Student: The target is a DUF4259 domain-containing protein from Pseudomonas: MLKDELSMGTWSIHAFGNDEAADFAIELSESSDLDLIQSALEDVIAADEYLEAPEADRGIAAAAVLALLNGQEIPGTLDEALSTWVKSQTTKPGSALLTKAQVVIERVLSENSELAELWIESEEYESWQDGLRLIKASLGR

The starting design is an 88-residue minibinder: SKKEKLIEWFLRSQKFFEKLKSNVENSPLSEEEKEYVLKKVKEYLNYIADKLEKDEIDIDEGFLVLRKIYKLRFFAMLKIKKLEKAKQ

Predicted starting complex, target first:
């Protein structure tokens, strides 16, 4: 029985459907260290010619959190701790962070992205892309 | 630094292995498939651990091994999901 399907390897196309993103959510909600969001985004932007999947996972998670803090919804199920933590935040993200998150989503979807290469092999590539594009659109609202 | 990032990702991969182990063991994969996935991931993690302990790690090689671990985890879980969906 997969009781922990929301916290093991990669189990869905959604932003928190993998171990890296789930771990990021726990770190964020327990520490309330908002610099974690900025660091995750900057790690993706700073990647050289090849974006590693763990950085992409965390960058997507950070972008998804920003969409939620911006009052938007995202595809997929949220862990209860993250949902509670988001609701407890009173400050909306600034436009610079929202723009940075949009850039991150585009970088993940671009060439030389390990995560994109893996999803292409999975036959869920288009659905994965669509979910990320919805998150990107939410960051612009 | 790249070395600090390698160590950080390695530690997270070790942490994720315990969850992977439970999920693989309880899954509809064949026993041969379960053994293969868990053995390979553990072998890759041990390789990095040994090189780090001896201060012999090649940074680029370390990241390539971490990619192998990530890919094994990625496709193992997707196969498990596919098999579980087929049973419903």
């Amino acid at each position: 029985m997969l009781k922990d399907e929301l916290s093991m390897g990669t189990w869905s196309i959604h932003a928190f459907g993998n171990d890296e993103a789930a771990d990021f959510a726990i770190e964020l909600s327990e520490s309330s260290d908002l610099d974690l969001i900025q660091s995750a985004l900057e790690d993706v932007i700073a990647a050289d010619e090849y974006l590693e999947a763990p950085e992409a996972d965390r960058g997507i998670a950070a972008a998804a959190v920003l969409a939620l803090l911006n009052g938007q919804e995202i595809p997929g199920t949220l862990d209860e701790a993250l949902s509670t933590w988001v609701k407890s935040q009173t400050t909306k993200p600034g436009s610079a962070l929202l723009t940075k998150a949009q850039v991150v989503i585009e970088r993940v979807l671009s060439e030389n992205s390990e995560l994109a290469e893996l999803w292409i092999e999975s036959e869920e590539y288009e659905s994965w892309q669509d979910g990320l594009r919805l998150i990107k659109a939410s960051l612009g609202r | 630094s790249k070395k600090e990032k390698l160590i950080e990702w390695f530690l997270r991969s070790q942490k994720f292995f315990e969850k992977l182990k439970s999920n693989v063991e309880n899954s509809p994969l064949s026993e041969e498939e379960k053994e293969y996935v868990l053995k390979k991931v553990k072998e890759y993690l041990n390789y990095i651990a040994d090189k780090l302990e001896k201060d012999e790690i090649d940074i680029d090689e370390g990241f390539l091994v971490l990619r192998k671990i990530y890919k094994l985890r990625f496709f193992a879980m997707l196969k498990i999901k596919k098999l579980e969906k087929a049973k419903q």

What is the site like?

Tutor: All structures and outcomes here are computed predictions, not laboratory measurements. The site is acidic, with target D19, E20, D23, E52, E55 and E121 around nonpolar surface from M8, W11, P54, L118 and W119. Binder helices 1 and 3 meet the acids with lysines and arginines, and cover the nonpolar parts largely with aromatic rings. This design is our first reference, the best so far, which each round modifies and is compared with.

Student: What do F74Y and M77T do?

Tutor: The variant is predicted to bind more weakly. In helix 3, Y74 keeps the phenylalanine's contacts with target T10, L118 and W119. T77 still touches target M8, and adds G9 and a hydrogen bond to the T10 backbone. Those contacts don't explain the decline, though burying the tyrosine's hydroxyl could be costly.

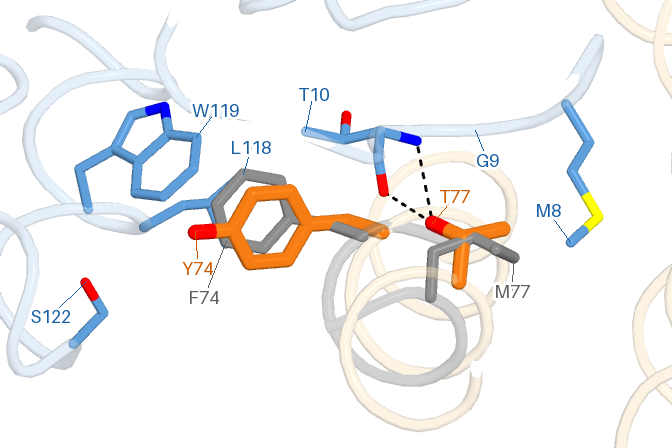
F74Y and M77T near target M8, T10, L118 and W119, with old side chains gray, new ones orange and target residues blue. Each close-up shows one of several predicted models, with close polar atoms joined by dashes; a bond that most other predictions lack is treated as absent in the text.

Student: How about K5A and R12Q, in helix 1?

Tutor: Predicted binding is far weaker. K5 and R12 form salt bridges with target E55 and E20 in the reference, and the variant has no reliable placement. Neither replacement is charged, so losing that attraction is a likely cause.

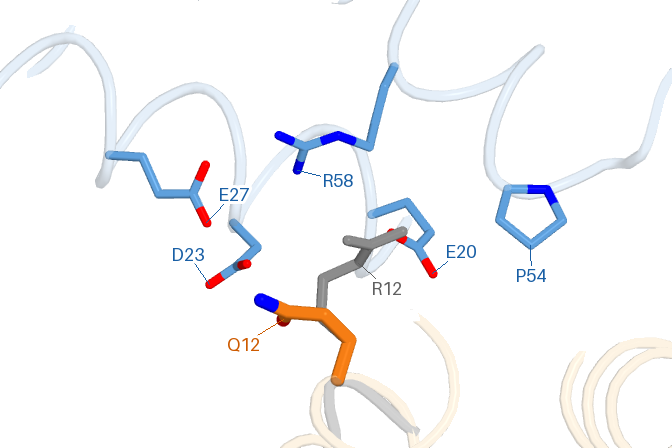
R12Q overlaid on the reference pose, near target E20, D23 and R58.

Student: And Y70M with R73Q?

Tutor: This design is expected to bind far more weakly, and its pose is uncertain. In helix 3, Y70 rests against target A53, P54 and L118 and hydrogen-bonds to D57, while binder R73 pairs with target D19. Methionine lacks the ring and hydroxyl, and glutamine lacks the charge. Either loss could matter.

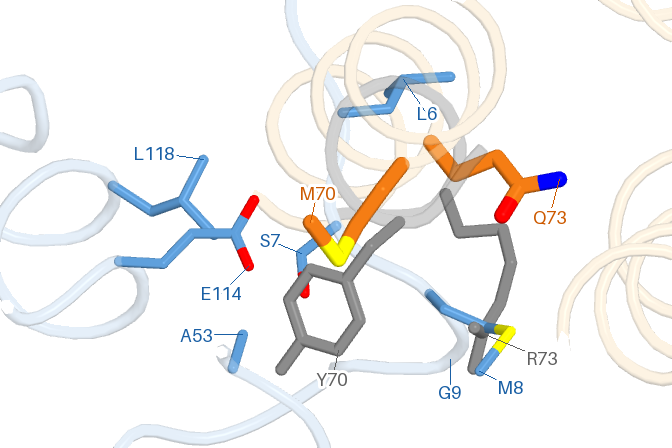
Y70M and R73Q, with target M8, A53, E114 and L118.

Student: What happens with F16L, F63L, F74N and I80E?

Tutor: They are predicted to weaken binding greatly, leaving no dependable pose. In the reference, F16 lies across target D19, E20 and D23, while binder F63 and I80 make no lasting contact. Putting a small polar asparagine at 74, opposite target L118 and W119, looks costly, but this round cannot separate the mutations.

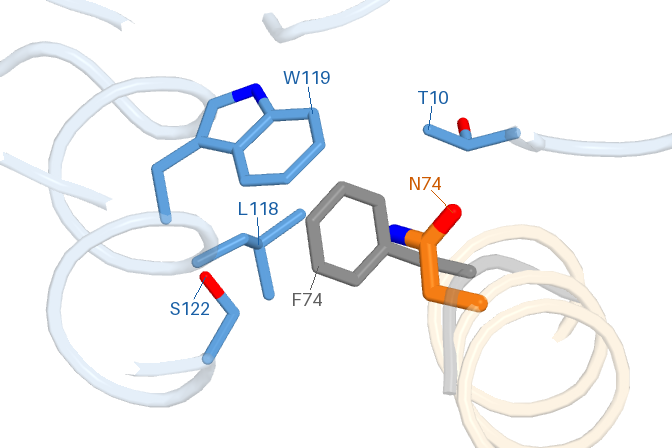
F74N superimposed on the reference pose, beside target T10, L118 and W119.

Student: What about R67Q and R73Q?

Tutor: Again the design is modelled to bind much more weakly, without a settled position. R67, in helix 3, normally lies against target Y50 and E114 and pairs with E52. Glutamine can hydrogen-bond, but replaces neither that salt bridge nor the one from binder R73 to target D19, suggesting that polarity alone is insufficient.

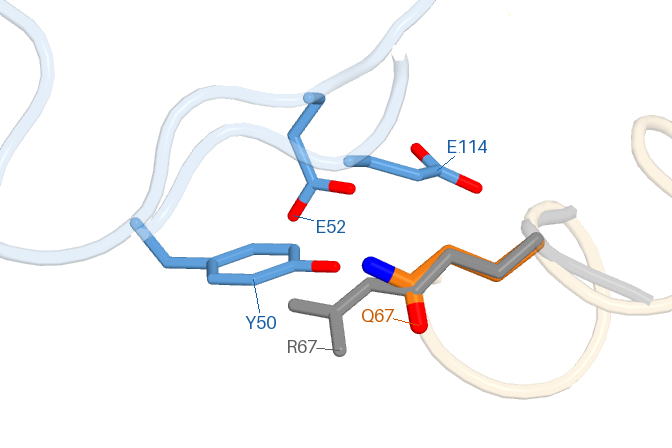
R67Q laid onto the reference pose, with target Y50, E52 and E114.

Student: Suppose the mutations are F16Y, Y70W, F74Y and F75M.

Tutor: The prediction is far weaker binding. Y16 keeps its neighbours and adds a hydrogen bond to target D23. However, the bulkier W70 touches target E20 and P54, giving up A53, L118 and the D57 hydrogen bond. Y74 trades target T10 and W119 for W11 and L115, and M75 loses the phenylalanine's hold on target L118 and E121. Helix 3 appears to fit less well.

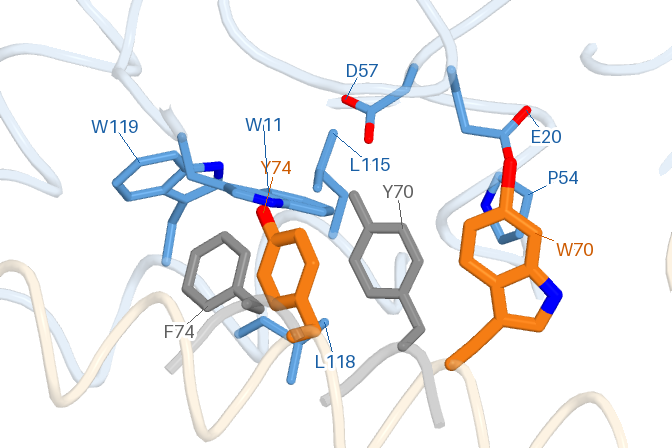
Y70W and F74Y among target W11, E20, P54, D57 and L118.

Student: How do W9F, R12L, F16K and F75K fare?

Tutor: That combination is predicted to bind more weakly. K16 forms salt bridges with target E20 and D23, and K75 swaps ring packing for a bridge to target E121. Meanwhile, the smaller F9 loses target P54, L12 cannot pair with target E20, and binder K15 loses its bridge to target D23. The losses seem to outweigh the new charge pairs.

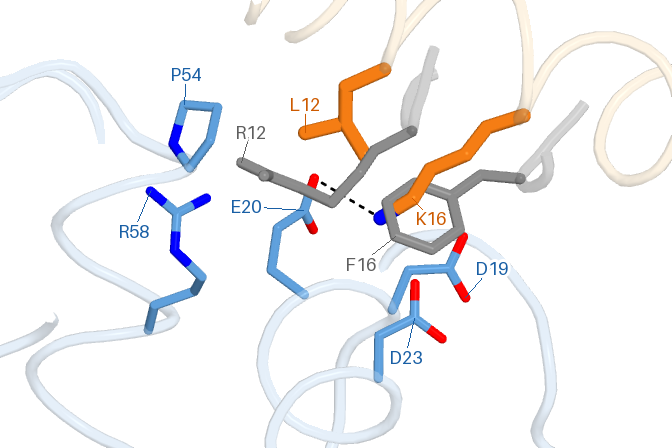
F16K and R12L facing target D19, E20 and D23.

Student: What comes of K15T and R67A?

Tutor: Computed binding is much weaker, with no trustworthy pose. The pair removes charges that meet target D23 and E52, and alanine is probably too short to cover target Y50 and E114 as arginine does.

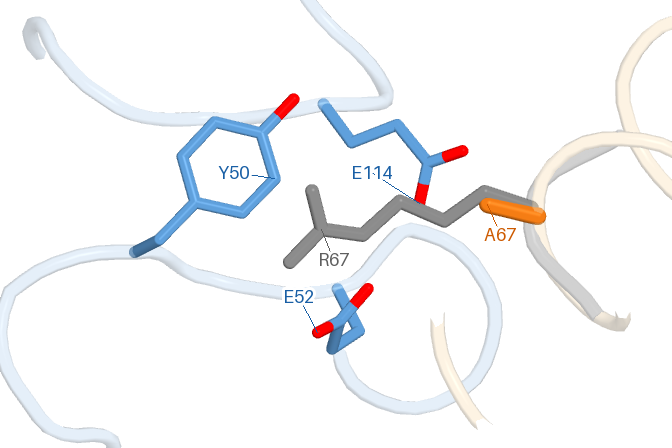
R67A overlaid on the reference pose, near target Y50, E52 and E114.

Student: And F16N, R67H, F74N and K81E?

Tutor: These are expected to make the design bind far more weakly, and its placement is unresolved. The rings at 16 and 74 give way to small amides, and a mostly neutral histidine replaces the partner of target E52. K81, which touches target W11, becomes an acid approaching an acidic site. Any of these could contribute.

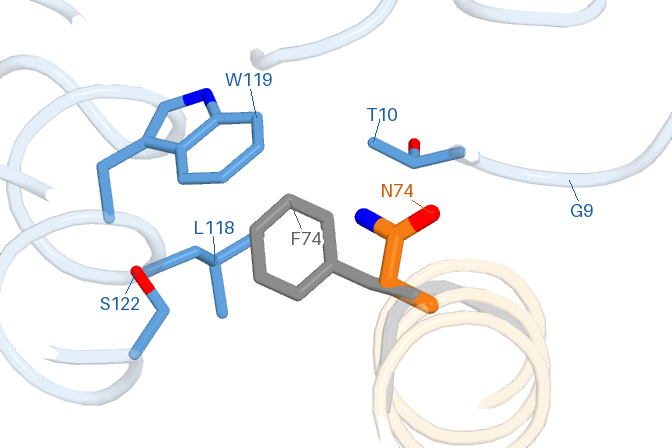
F74N placed on the reference pose, with target T10, L118, W119 and S122.

Student: What about R12Y, F74Y, L78V and K81R?

Tutor: Binding is predicted to be far weaker, and no clear pose emerges. R81 preserves its charge, but Y12 cannot form the salt bridge with target E20. Binder F74 and L78 both lean on target W119, so an added hydroxyl and a shorter side chain may also disturb that patch.

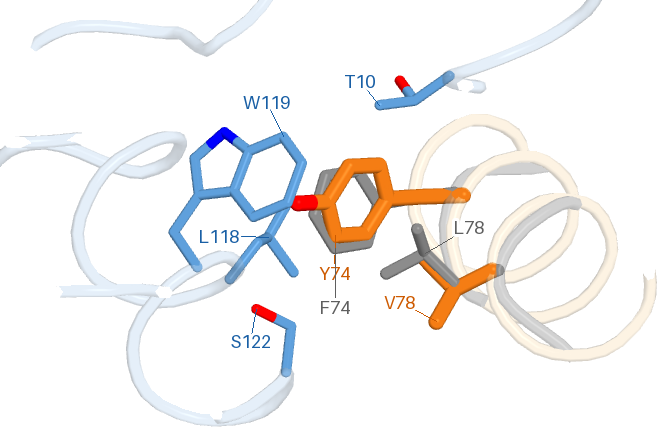
F74Y and L78V superimposed on the reference pose, beside target L118 and W119.

Student: How does R12E with F75I do?

Tutor: It is modelled to bind far more weakly, with an uncertain pose. A negative charge at 12 would probably repel target E20, and branched isoleucine may cover target L118 and E121 less well than a flat ring. The starting design is still the reference.

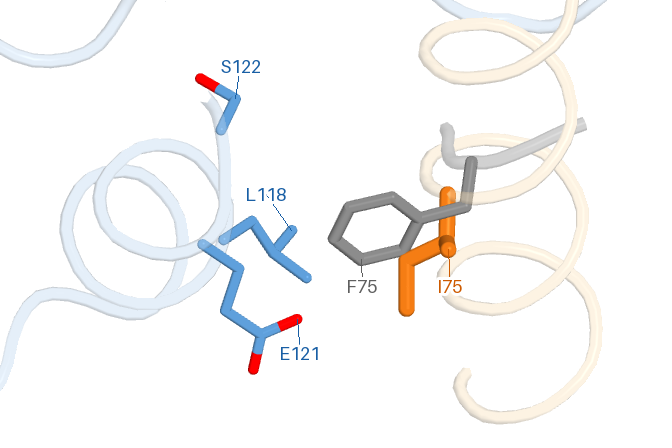
F75I with target L118, E121 and S122.

Student: What do F16K and F75Y do?

Tutor: This variant is predicted to bind more tightly and becomes the reference. Where F16 lies against target D19, E20 and D23, K16 forms salt bridges with them. Y75 stays against target L118 and hydrogen-bonds to its backbone and to E121. Binder K19 and L20 gain contact with target M8, and K19 bonds to the target's S7 backbone, although binder K15 loses target D23. Lysine suits the acidic cluster, but F16K also appears in an earlier unfavorable combination, so its company evidently matters.

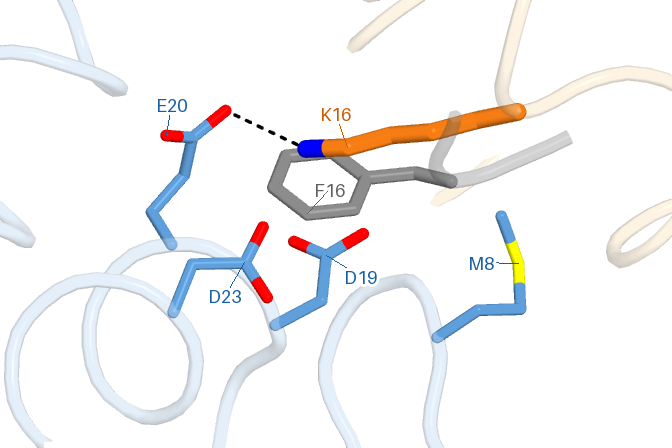
F16K beside target M8, D19, E20 and D23.

Student: From that reference, what about Y70F and F74I?

Tutor: The pair is predicted to make binding far weaker, and the binder cannot be placed reliably. Phenylalanine at 70 keeps the ring but lacks the hydroxyl that bonds to target D57. Isoleucine at 74 is still nonpolar, but its smaller, branched side chain may fit poorly where the ring meets target T10, L118 and W119. Either mutation could be responsible, and neither carries forward.

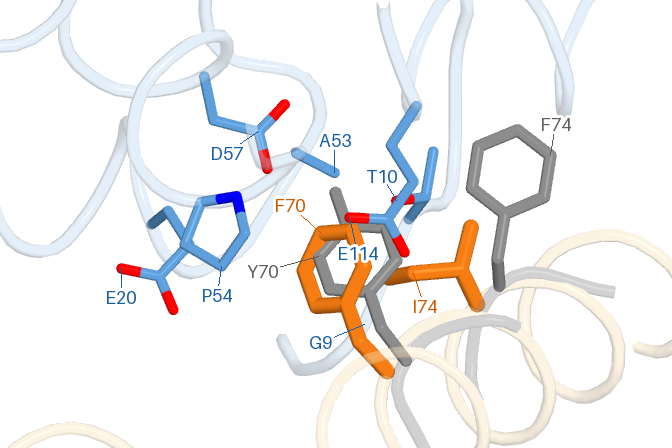
Y70F and F74I overlaid on the reference pose, with target T10, A53, P54 and D57.

Student: How do W9Y and K71A fare?

Tutor: Predicted binding is about the same, so neither is kept. Y9 retains target E52 and P54 but loses E55, and A71 only grazes target L118, which the lysine rests against. New contacts from binder F63 to target E52 and binder Y75 to target E121 may compensate.

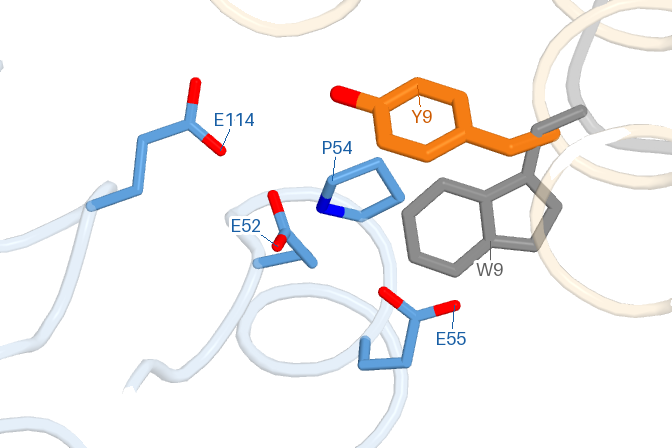
W9Y near target E52, P54 and E55.

Student: And N46D with Y75F?

Tutor: The design is expected to bind more tightly, and both carry forward. The restored F75 gives up the tyrosine's hydrogen bonds and sits against target L118 and E121, so those bonds seem dispensable. Binder K5 and F63 add packing with target E55 and E52, respectively. Position 46, in helix 2, has no persistent target contact before or after, and the contacts don't clearly explain the gain.

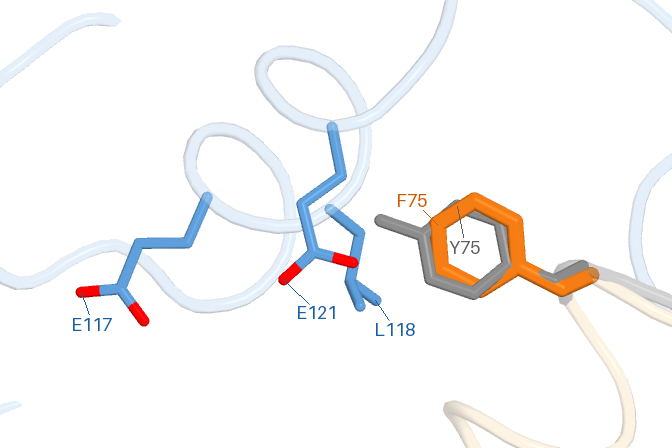
Y75F next to target E117, L118 and E121.

Student: What happens with K16F, K19R, M77H and K81Y?

Tutor: The variant is predicted to bind more tightly, giving a new reference. The pose shifts, and F16 again lies across target D19, E20 and D23. R19 keeps target M8 and trades a hydrogen bond to S7 for salt bridges with D19 and D23, while binder K15 regains target D23. Helix 1 thus offers the cluster both a ring and charges, which may be the advantage.

In helix 3, position 77 moves from target M8 and G9 to W11. Y81 lies along target W11, S12 and I13, where the lysine only brushes L6 and W11. Better coverage there may offset binder L20 and N23 leaving target M8, though no single mutation can take the credit.

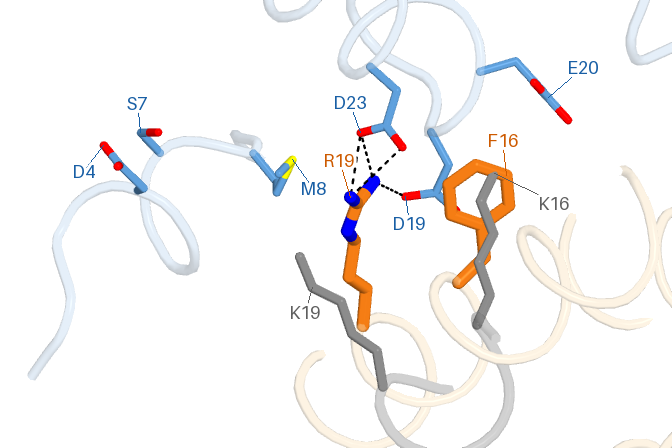
K16F and K19R beside target M8, D19, E20 and D23.

Student: Which design comes out best overall?

Tutor: That last reference, which is predicted to bind far more tightly than the start and has a confidently modelled interface. Positions 16 and 75 are back to phenylalanine, leaving K19R, N46D, M77H and K81Y as the net mutations.

Its sequence is: SKKEKLIEWFLRSQKFFERLKSNVENSPLSEEEKEYVLKKVKEYLDYIADKLEKDEIDIDEGFLVLRKIYKLRFFAHLKIYKLEKAKQ

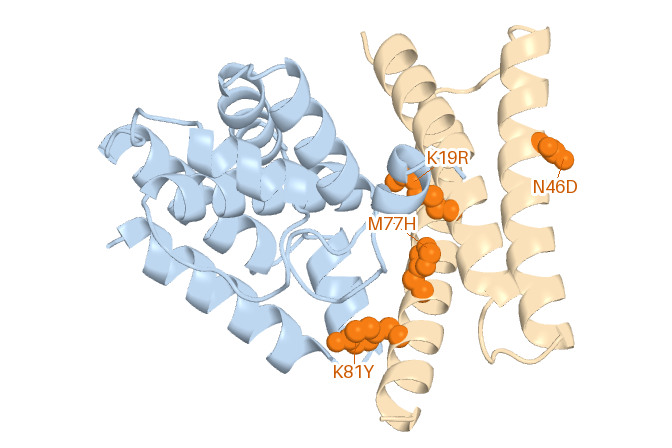
The whole final complex, with the target pale blue, the binder pale orange and side chains that differ from the start as orange spheres.

Student: So what does this target want from a binder?

Tutor: The predictions favor positive charges around an aromatic centre. On helix 1, binder K5 meets target E55, while binder R12, K15 and R19 serve the target's D19, E20 and D23 cluster. On helix 3, binder R67, K71, R73 and K82 pair with target E52, E121, D19 and E124, respectively.

At the centre, they favor Y70 for covering target P54 and L118 while bonding to D57, and nonpolar F74 and L78 against target W119, with F75 alongside. Binder H77 and Y81 extend the interface over target W11. Position 16 can take phenylalanine or lysine in a suitable setting, and W9Y with K71A is tolerated.

They disfavor combinations that strip the positive charge from binder 12, 67 or 73, or replace Y70 or F74, even with similar residues. Because the mutations always come in groups, those preferences for individual positions remain inferences.